The target was an OmpR/PhoB-type domain-containing protein from Vibrio.

Target sequence: MPINIEFHAGSLALVIEKRHKKKTEPFSLTLTRSEFLVLKELASNCGKHLSKEHLFRIGWPDSYVGSNSLPMTIMSLRKKLHLVGDFWEISTIQRHGYSLNVAMYYRQTKIKVTF

Starting nanobody, numbered sequentially along the chain: QVQLQESGGGLVQPGSSLRLSCAASGFNFKEYSMHWVRQAPGKGPEWVSIITGILALPNYATSVKGRFSISRDNPSKTLYLQMNSLRPEDSAVYYCARKGRFPGVGNNPLRRIDYRGQGTQVTVSS

Co-folded model of the target and the binder:
Amino acid sequence: MPINIEFHAGSLALVIEKRHKKKTEPFSLTLTRSEFLVLKELASNCGKHLSKEHLFRIGWPDSYVGSNSLPMTIMSLRKKLHLVGDFWEISTIQRHGYSLNVAMYYRQTKIKVTF
Amino acid sequence: QVQLQESGGGLVQPGSSLRLSCAASGFNFKEYSMHWVRQAPGKGPEWVSIITGILALPNYATSVKGRFSISRDNPSKTLYLQMNSLRPEDSAVYYCARKGRFPGVGNNPLRRIDYRGQGTQVTVSS
Repeated sequence: MPINIEFHAGSLALVIEKRHKKKTEPFSLTLTRSEFLVLKELASNCGKHLSKEHLFRIGWPDSYVGSNSLPMTIMSLRKKLHLVGDFWEISTIQRHGYSLNVAMYYRQTKIKVTF
Repeated sequence: QVQLQESGGGLVQPGSSLRLSCAASGFNFKEYSMHWVRQAPGKGPEWVSIITGILALPNYATSVKGRFSISRDNPSKTLYLQMNSLRPEDSAVYYCARKGRFPGVGNNPLRRIDYRGQGTQVTVSS
């Protein structure tokens, strides 16, 4: 069944719903600003390897942060993505960065993302 | 502690239906994707189906798609598998299994499972 995912910048929320003719209540997931920015960049480049340096610049455009900020944000995003249904996975690309991919169990599921 | 208890198996004729149940306890059931896995005698385990937690989004192995239906009831912490149009090749021990939270490696669908139950036997025979 198709899944719609909406990134809402004003509320820093990810809104997820199944698109089916039967009723489905959307699920809303609130993110920190850095989580929102990092996840949006990963999702906009689904399947591609994004570097740590790039994701640092995206997630913290206005400040200097410690080297643990990105790994901690990824860990938090993994927990939140697990909660909403496990259709996305964030992989660590050793000594490079991260990628977001559609989980193997849902490769044939249509996922429509609105930014 | 995580516990998964399957029930509802039995001996049935080809073309029959069965409904399996799995009672879960010891974890926040609604937050986890759940699987059905089966193992026939002398064969390796075979992934059958997944359903996600809150969104309850199902998927199936090609061999059972259109005949089996996975569902869950989060308030009662129960997972179900409705098996219709049963065939002799569906004979197996069926296991309820919980999907782990960490990303696995490779394309083996069984590598994402962190707990499974003791299983329930389904035998389809004339």

All structures and effects on binding were computed rather than measured, and may be mistaken.

## Design 1

F102→G, in the binder's CDR3, left predicted binding about the same. Neither the phenylalanine nor the glycine made a steady contact with the target, although binder Y32 stopped packing against target H82. The starting nanobody remained the current lead.

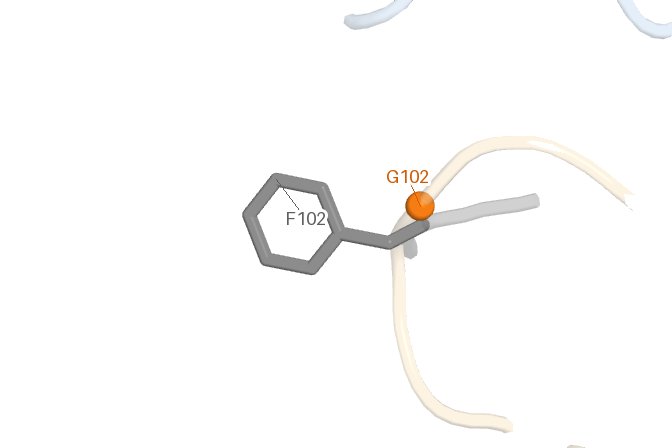
F102→G, with no target residue near enough to draw; close-ups show the old side chain in gray, the new one in orange and target residues in blue. Each close-up shows one of several predicted models, with close polar atoms joined by dashes; the discussion ignores those that don't recur across predictions.

## Design 2

With L55→V/R101→I, the nanobody was predicted to bind more tightly. In CDR2, V55 kept the backbone hydrogen bond to target K18 and also packed against that lysine. In CDR3, I101 gave up the arginine's hydrogen bond to target H82 but rested on both H82 and K79. A branched aliphatic group suits the hydrocarbon stem of a lysine, so either edit could have helped. Both were carried forward in the current lead.

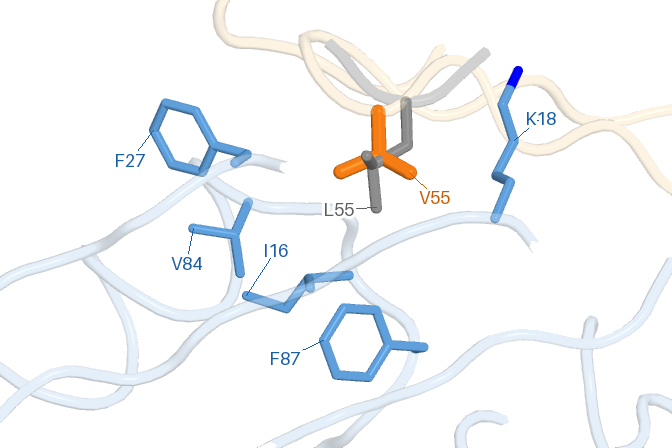
L55→V among target I16, K18, F27, V84 and F87.

## Design 3

S33→A/T52→G was predicted to impair binding. Without its hydroxyl, binder position 33 lost the hydrogen bond to target D86, and G52 only grazed target G85 and Y106, where the threonine had packed. Backbone hydrogen bonds from binder E31 to target H82 and from binder V55 to target K18 also disappeared. New contacts elsewhere apparently did not make up for these losses.

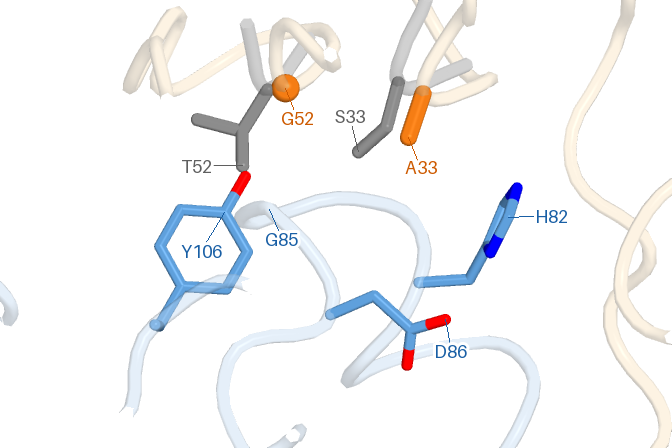
S33→A/T52→G with target H82, G85, D86 and Y106.

## Design 4

After I50→P in CDR2, predicted affinity fell sharply. The isoleucine had lain against target Y105 and Y106, and the variant could not be placed on the target with confidence. Proline offers less hydrophobic reach and lacks a backbone NH, so it may have disturbed both the packing and the local fold.

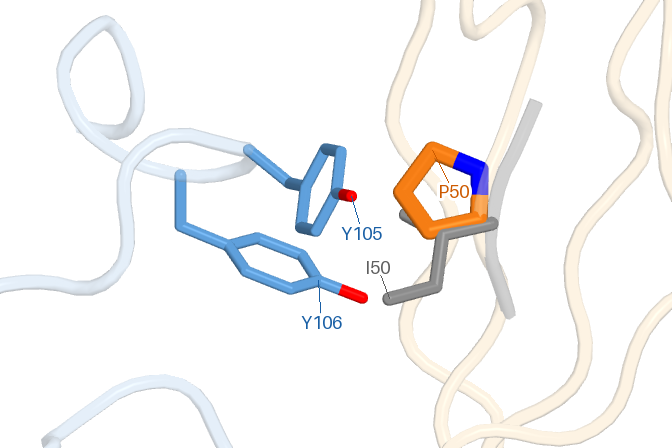
I50→P beside target Y105 and Y106.

## Design 5

The S33→A/N108→V variant was predicted to bind far more weakly. A33 again lacked the hydrogen bond to target D86, while V108, like the asparagine before it, only brushed target M104. Binder F102, which packed against target R78 in the current lead, lost that contact, and binder V55 gained one with target V84. These modest shifts did not explain so large a drop.

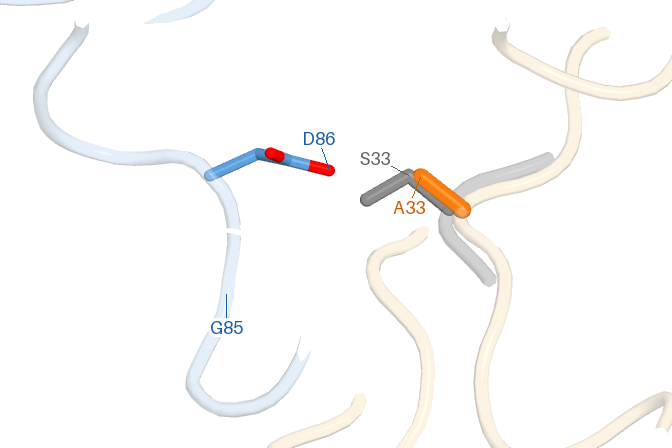
S33→A next to target G85 and D86.

## Design 6

F102→G/N108→V reduced predicted binding. Removing the ring left binder position 102 scarcely touching target R78, and V108 had no steady partner. Binder R112 came away from target Y105, while binder K99 gained a salt bridge to target E89. This comparison alone could not assign the loss to either edit.

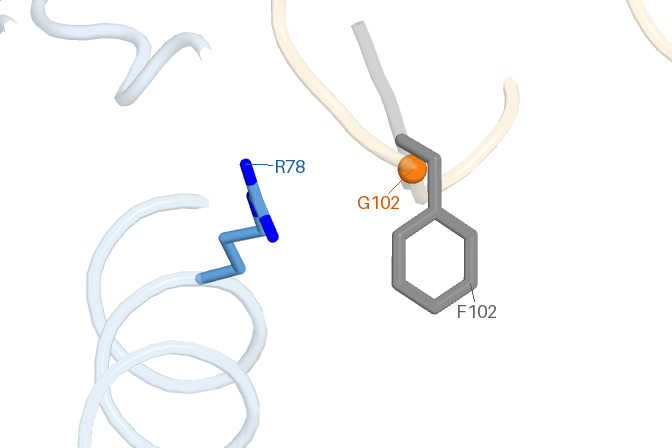
F102→G near target R78.

## Design 7

T52→I/G100→P was predicted to impair binding severely, and no reliable complex emerged. Binder T52 had fitted against target G85 and Y106, and binder G100 had lightly touched target H82. The larger isoleucine may have crowded its site, or proline may have denied CDR3 a shape that glycine allowed.

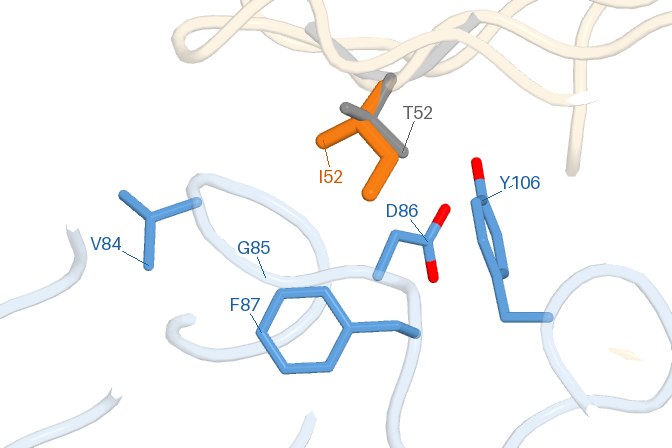
T52→I with target V84, G85, D86, F87 and Y106.

## Design 8

With P58→V/N107→F, predicted affinity fell. Binder N107 had hydrogen-bonded to target R107, a bond the phenylalanine side chain could not reproduce. Binder position 58 stayed at the fringe, but its neighbor L57 lost a backbone hydrogen bond to target Y106, and binder T52 lost its packing on the same tyrosine. The proline may therefore have helped to hold CDR2 in shape.

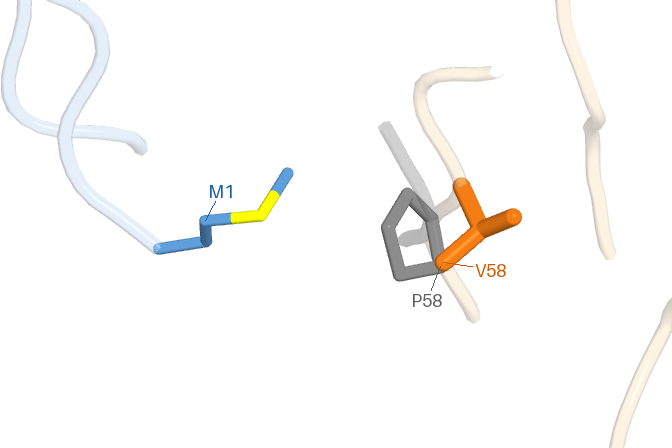
P58→V beside target M1.

## Design 9

The I101→L variant was predicted to bind more weakly. Leucine still rested on target H82 but no longer on K79, and neighboring binder F102 lost its contact with target R78. The two side chains are the same size and similarly hydrophobic, which suggested that isoleucine's branch near the backbone fitted this target helix better.

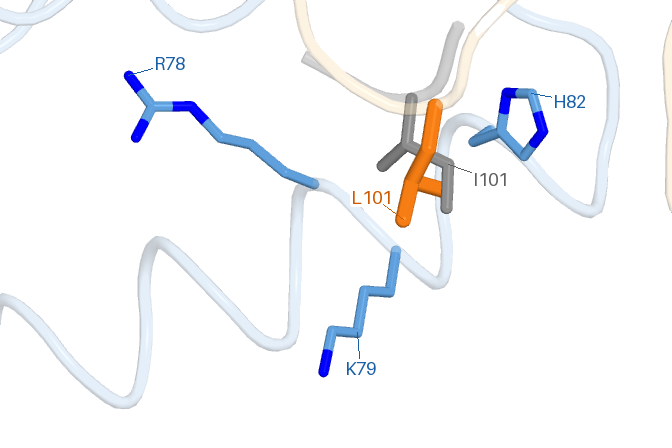
I101→L alongside target R78, K79 and H82.

## Design 10

Y32→R/I50→L greatly reduced predicted binding and left the binder's placement uncertain. In the current lead, Y32 packed against target H82, and I50 against target Y105 and Y106. Exchanging an aromatic ring for a flexible cation could have spoiled the first contact, and moving the aliphatic branch could have spoiled the others.

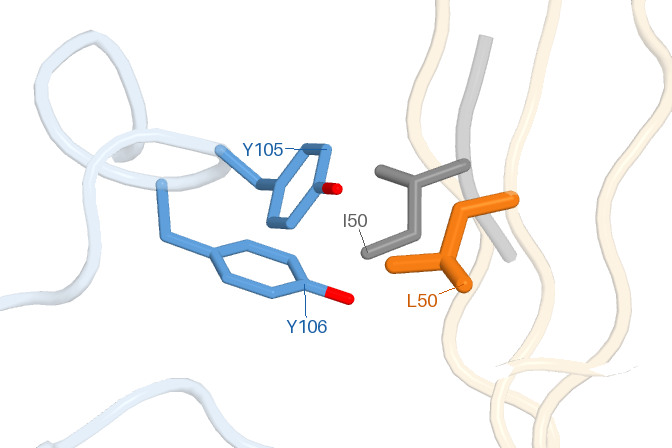
I50→L with target Y105 and Y106.

## Design 11

For E31→A/H35→Y, both in CDR1, predicted affinity fell steeply. A31 lost the backbone hydrogen bond to target H82 and most of the packing against target L83. Y35 kept the histidine's packing on target Y105 and even added a hydrogen bond to it, but binder I50 parted from target Y106 and binder L57 from target K18. The larger ring may have gained its bond at the expense of the surrounding fit, though its effect was not separated from that of A31.

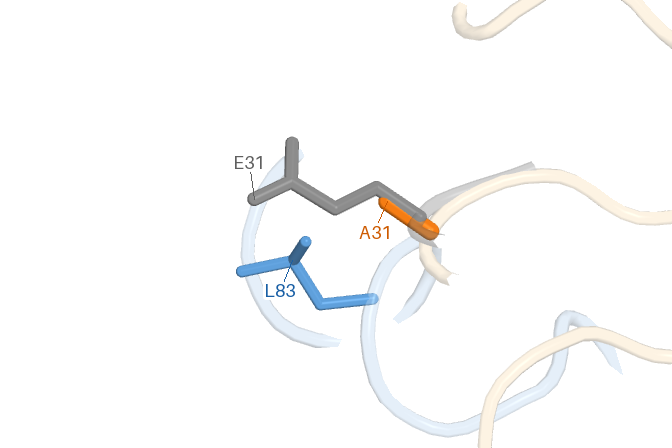
E31→A next to target L83.

## Design 12

A56→L/K99→D was predicted to impair binding greatly, with no dependable model of the complex. Binder K99 had formed a salt bridge with target D86 and packed against target Y105. Aspartate would put a negative charge near target D86 and E89, making repulsion a plausible cause. Extra bulk at binder position 56 could also have upset its backbone hydrogen bond to target K18.

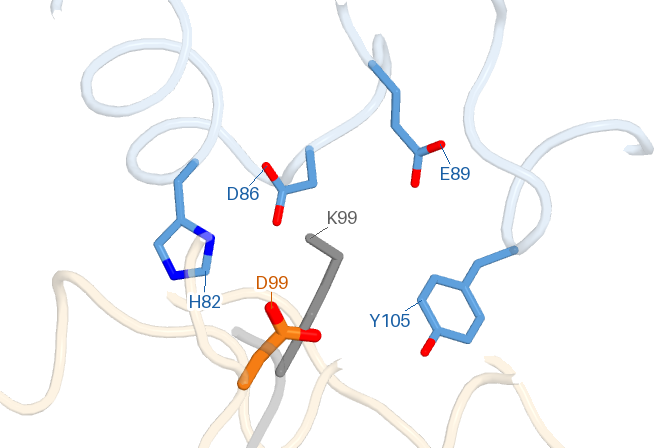
K99→D among target H82, D86, E89 and Y105.

## Design 13

With S33→A/N107→D, predicted binding was essentially unchanged. Binder D107 turned the hydrogen bond with target R107 into a salt bridge and packed against target M104, while A33 lost the bond to target D86. A gain from charge pairing may have offset a loss in CDR1, but neither edit was tested alone. The current lead remained design 2.

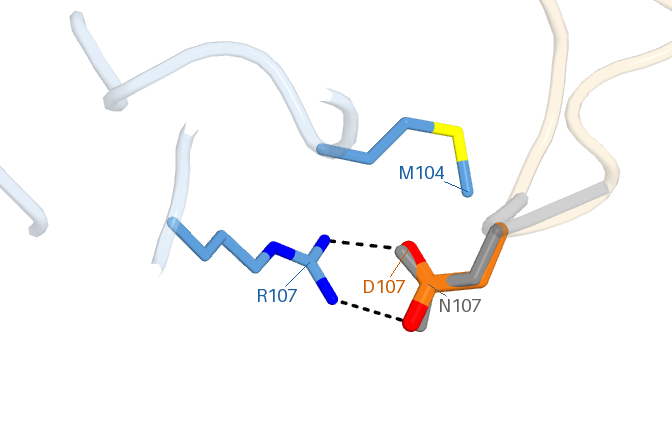
N107→D with target M104 and R107.

## Design 14

The I50→T variant was predicted to bind much more weakly, and its position on the target could not be settled. Threonine keeps isoleucine's branch near the backbone but is shorter and polar. Together with the proline result, this suggested that target Y105 and Y106 favored a full, well-fitted hydrophobic side chain here.

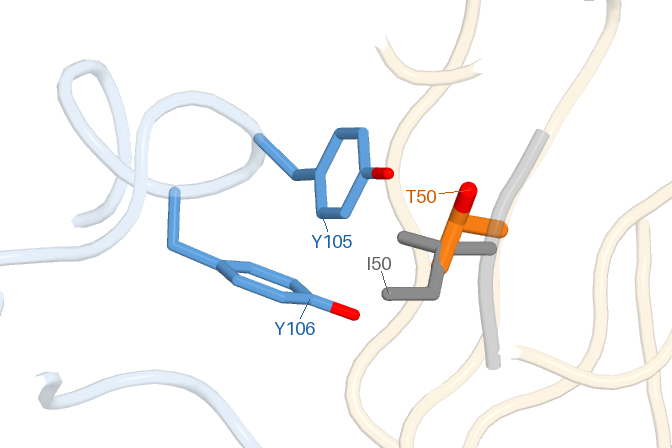
I50→T near target Y105 and Y106.

## Design 15

S33→Y/N59→P strongly reduced predicted binding and yielded no trustworthy binding mode. Binder S33 had hydrogen-bonded to target D86, while binder N59 had bonded to the backbone of target Y105 and packed against Y106. Tyrosine may have been too large for the serine's site, and proline could not supply the asparagine's amide.

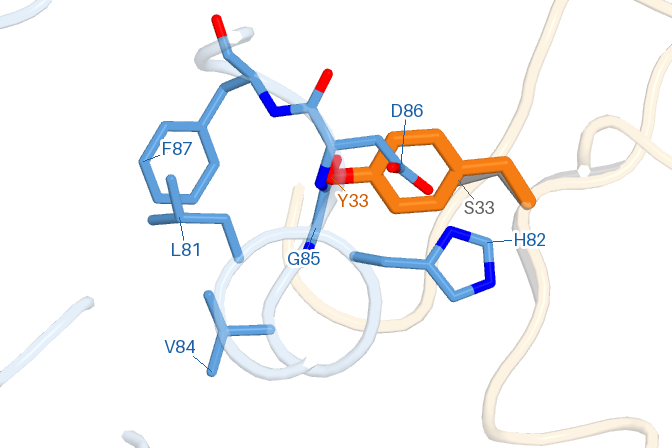
S33→Y, with the variant laid onto the earlier design's pose, among target L81, H82, V84, G85, D86 and F87.

## Design 16

F102→G, now made alone on design 2, was predicted to improve binding. The glycine hardly touched target R78, but binder P103 took over the packing there. Binder V105 gained a backbone hydrogen bond to target E89 and packing against target M104. In exchange, binder R112 lost its contacts with target E89 and Y105, and binder I50 its contact with target Y106.

Glycine's flexibility may have let CDR3 settle differently. The same edit had been neutral in the starting nanobody, so its benefit appeared to depend on V55, I101 or both. This design became the current lead.

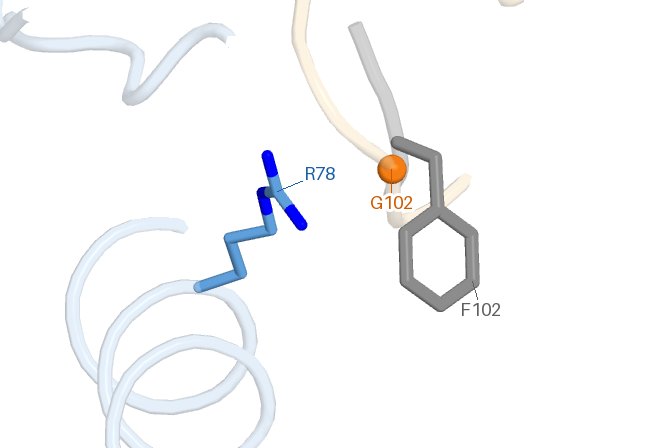
F102→G beside target R78.

## Design 17

With K99→H/N108→V, predicted affinity rose, and both edits joined the current lead. H99 gave up the salt bridge to target D86 but still packed against D86 and Y105, while V108 only skimmed target M104. Binder G104 formed a backbone-to-backbone hydrogen bond with target I90, binder T52 reached target F87, and binder I50 regained target Y106. Binder I54 and V105 lost some packing.

This sequence differed from design 6 only by K99→H, which pointed to the histidine as the helpful edit, perhaps because its compact ring let the loops sit closer. Design 6, in turn, differed from design 16 only by N108→V, so the valine had been unfavorable while K99 was present.

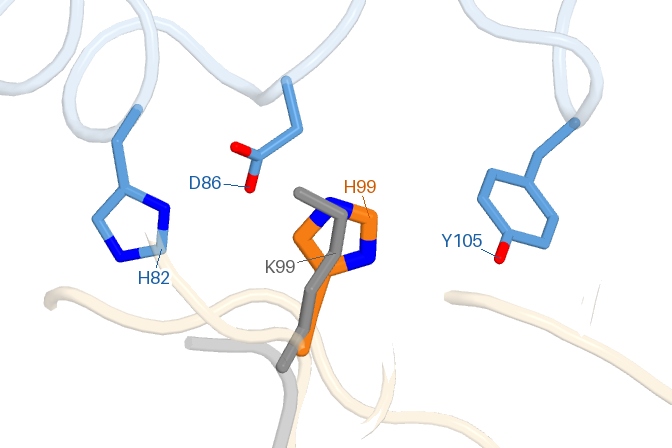
K99→H with target H82, D86 and Y105.

## Design 18

The G104→E variant was predicted to bind far more weakly. The backbone hydrogen bond to target I90 disappeared, and the glutamate made only glancing contact with target R78 and T92, forming no salt bridge. Binder P103 also left target R78, and binder N107 lost its bond to target R107. Close approach to the target strand probably depended on glycine's small size or backbone freedom.

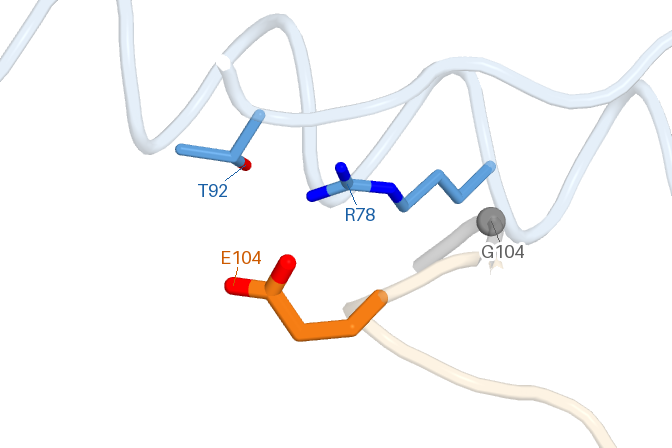
G104→E, with the old binder laid onto the new pose, near target R78 and T92.

## What the predictions favored

The best overall was design 17, which carried L55→V/K99→H/R101→I/F102→G/N108→V. It was predicted to bind far more tightly than the starting nanobody, with a confidently modelled interface.

Final sequence: QVQLQESGGGLVQPGSSLRLSCAASGFNFKEYSMHWVRQAPGKGPEWVSIITGIVALPNYATSVKGRFSISRDNPSKTLYLQMNSLRPEDSAVYYCARHGIGPGVGNVPLRRIDYRGQGTQVTVSS

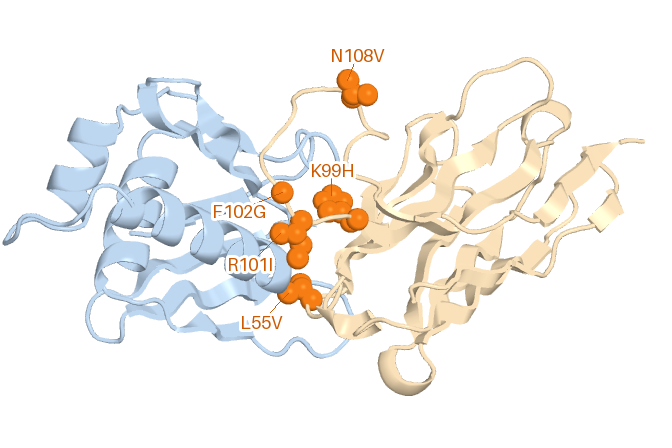
The whole final complex, with the target in pale blue, the binder in pale orange and the side chains that differ from the start as orange spheres.

The predictions favored a binder that enclosed target Y105 and Y106 with aromatic and aliphatic groups, supplied by H35, W47, I50, T52, L57, H99 and P109. Isoleucine fared best at binder position 50, and histidine was preferred to lysine at 99. Along the target helix bearing R78, K79 and H82, binder Y32, I101 and P103 provided the packing, with isoleucine fitting better than leucine at 101.

Around this core, the favored binder used small polar side chains: S33 for target D86, N59 for the backbone of target Y105, and asparagine or possibly aspartate at 107 for target R107. Its V55 and A56 held target K18 through backbone bonds. In CDR3, glycine was favored at 102 and at 104, where the backbone paired with target I90.

The clearest changes to avoid in the binder were proline or threonine at 50, leucine at 101 and glutamate at 104. Paired edits also cautioned, less conclusively, against an acid at 99, extra bulk at 33, 35 or 52, and new prolines in the contacting loops.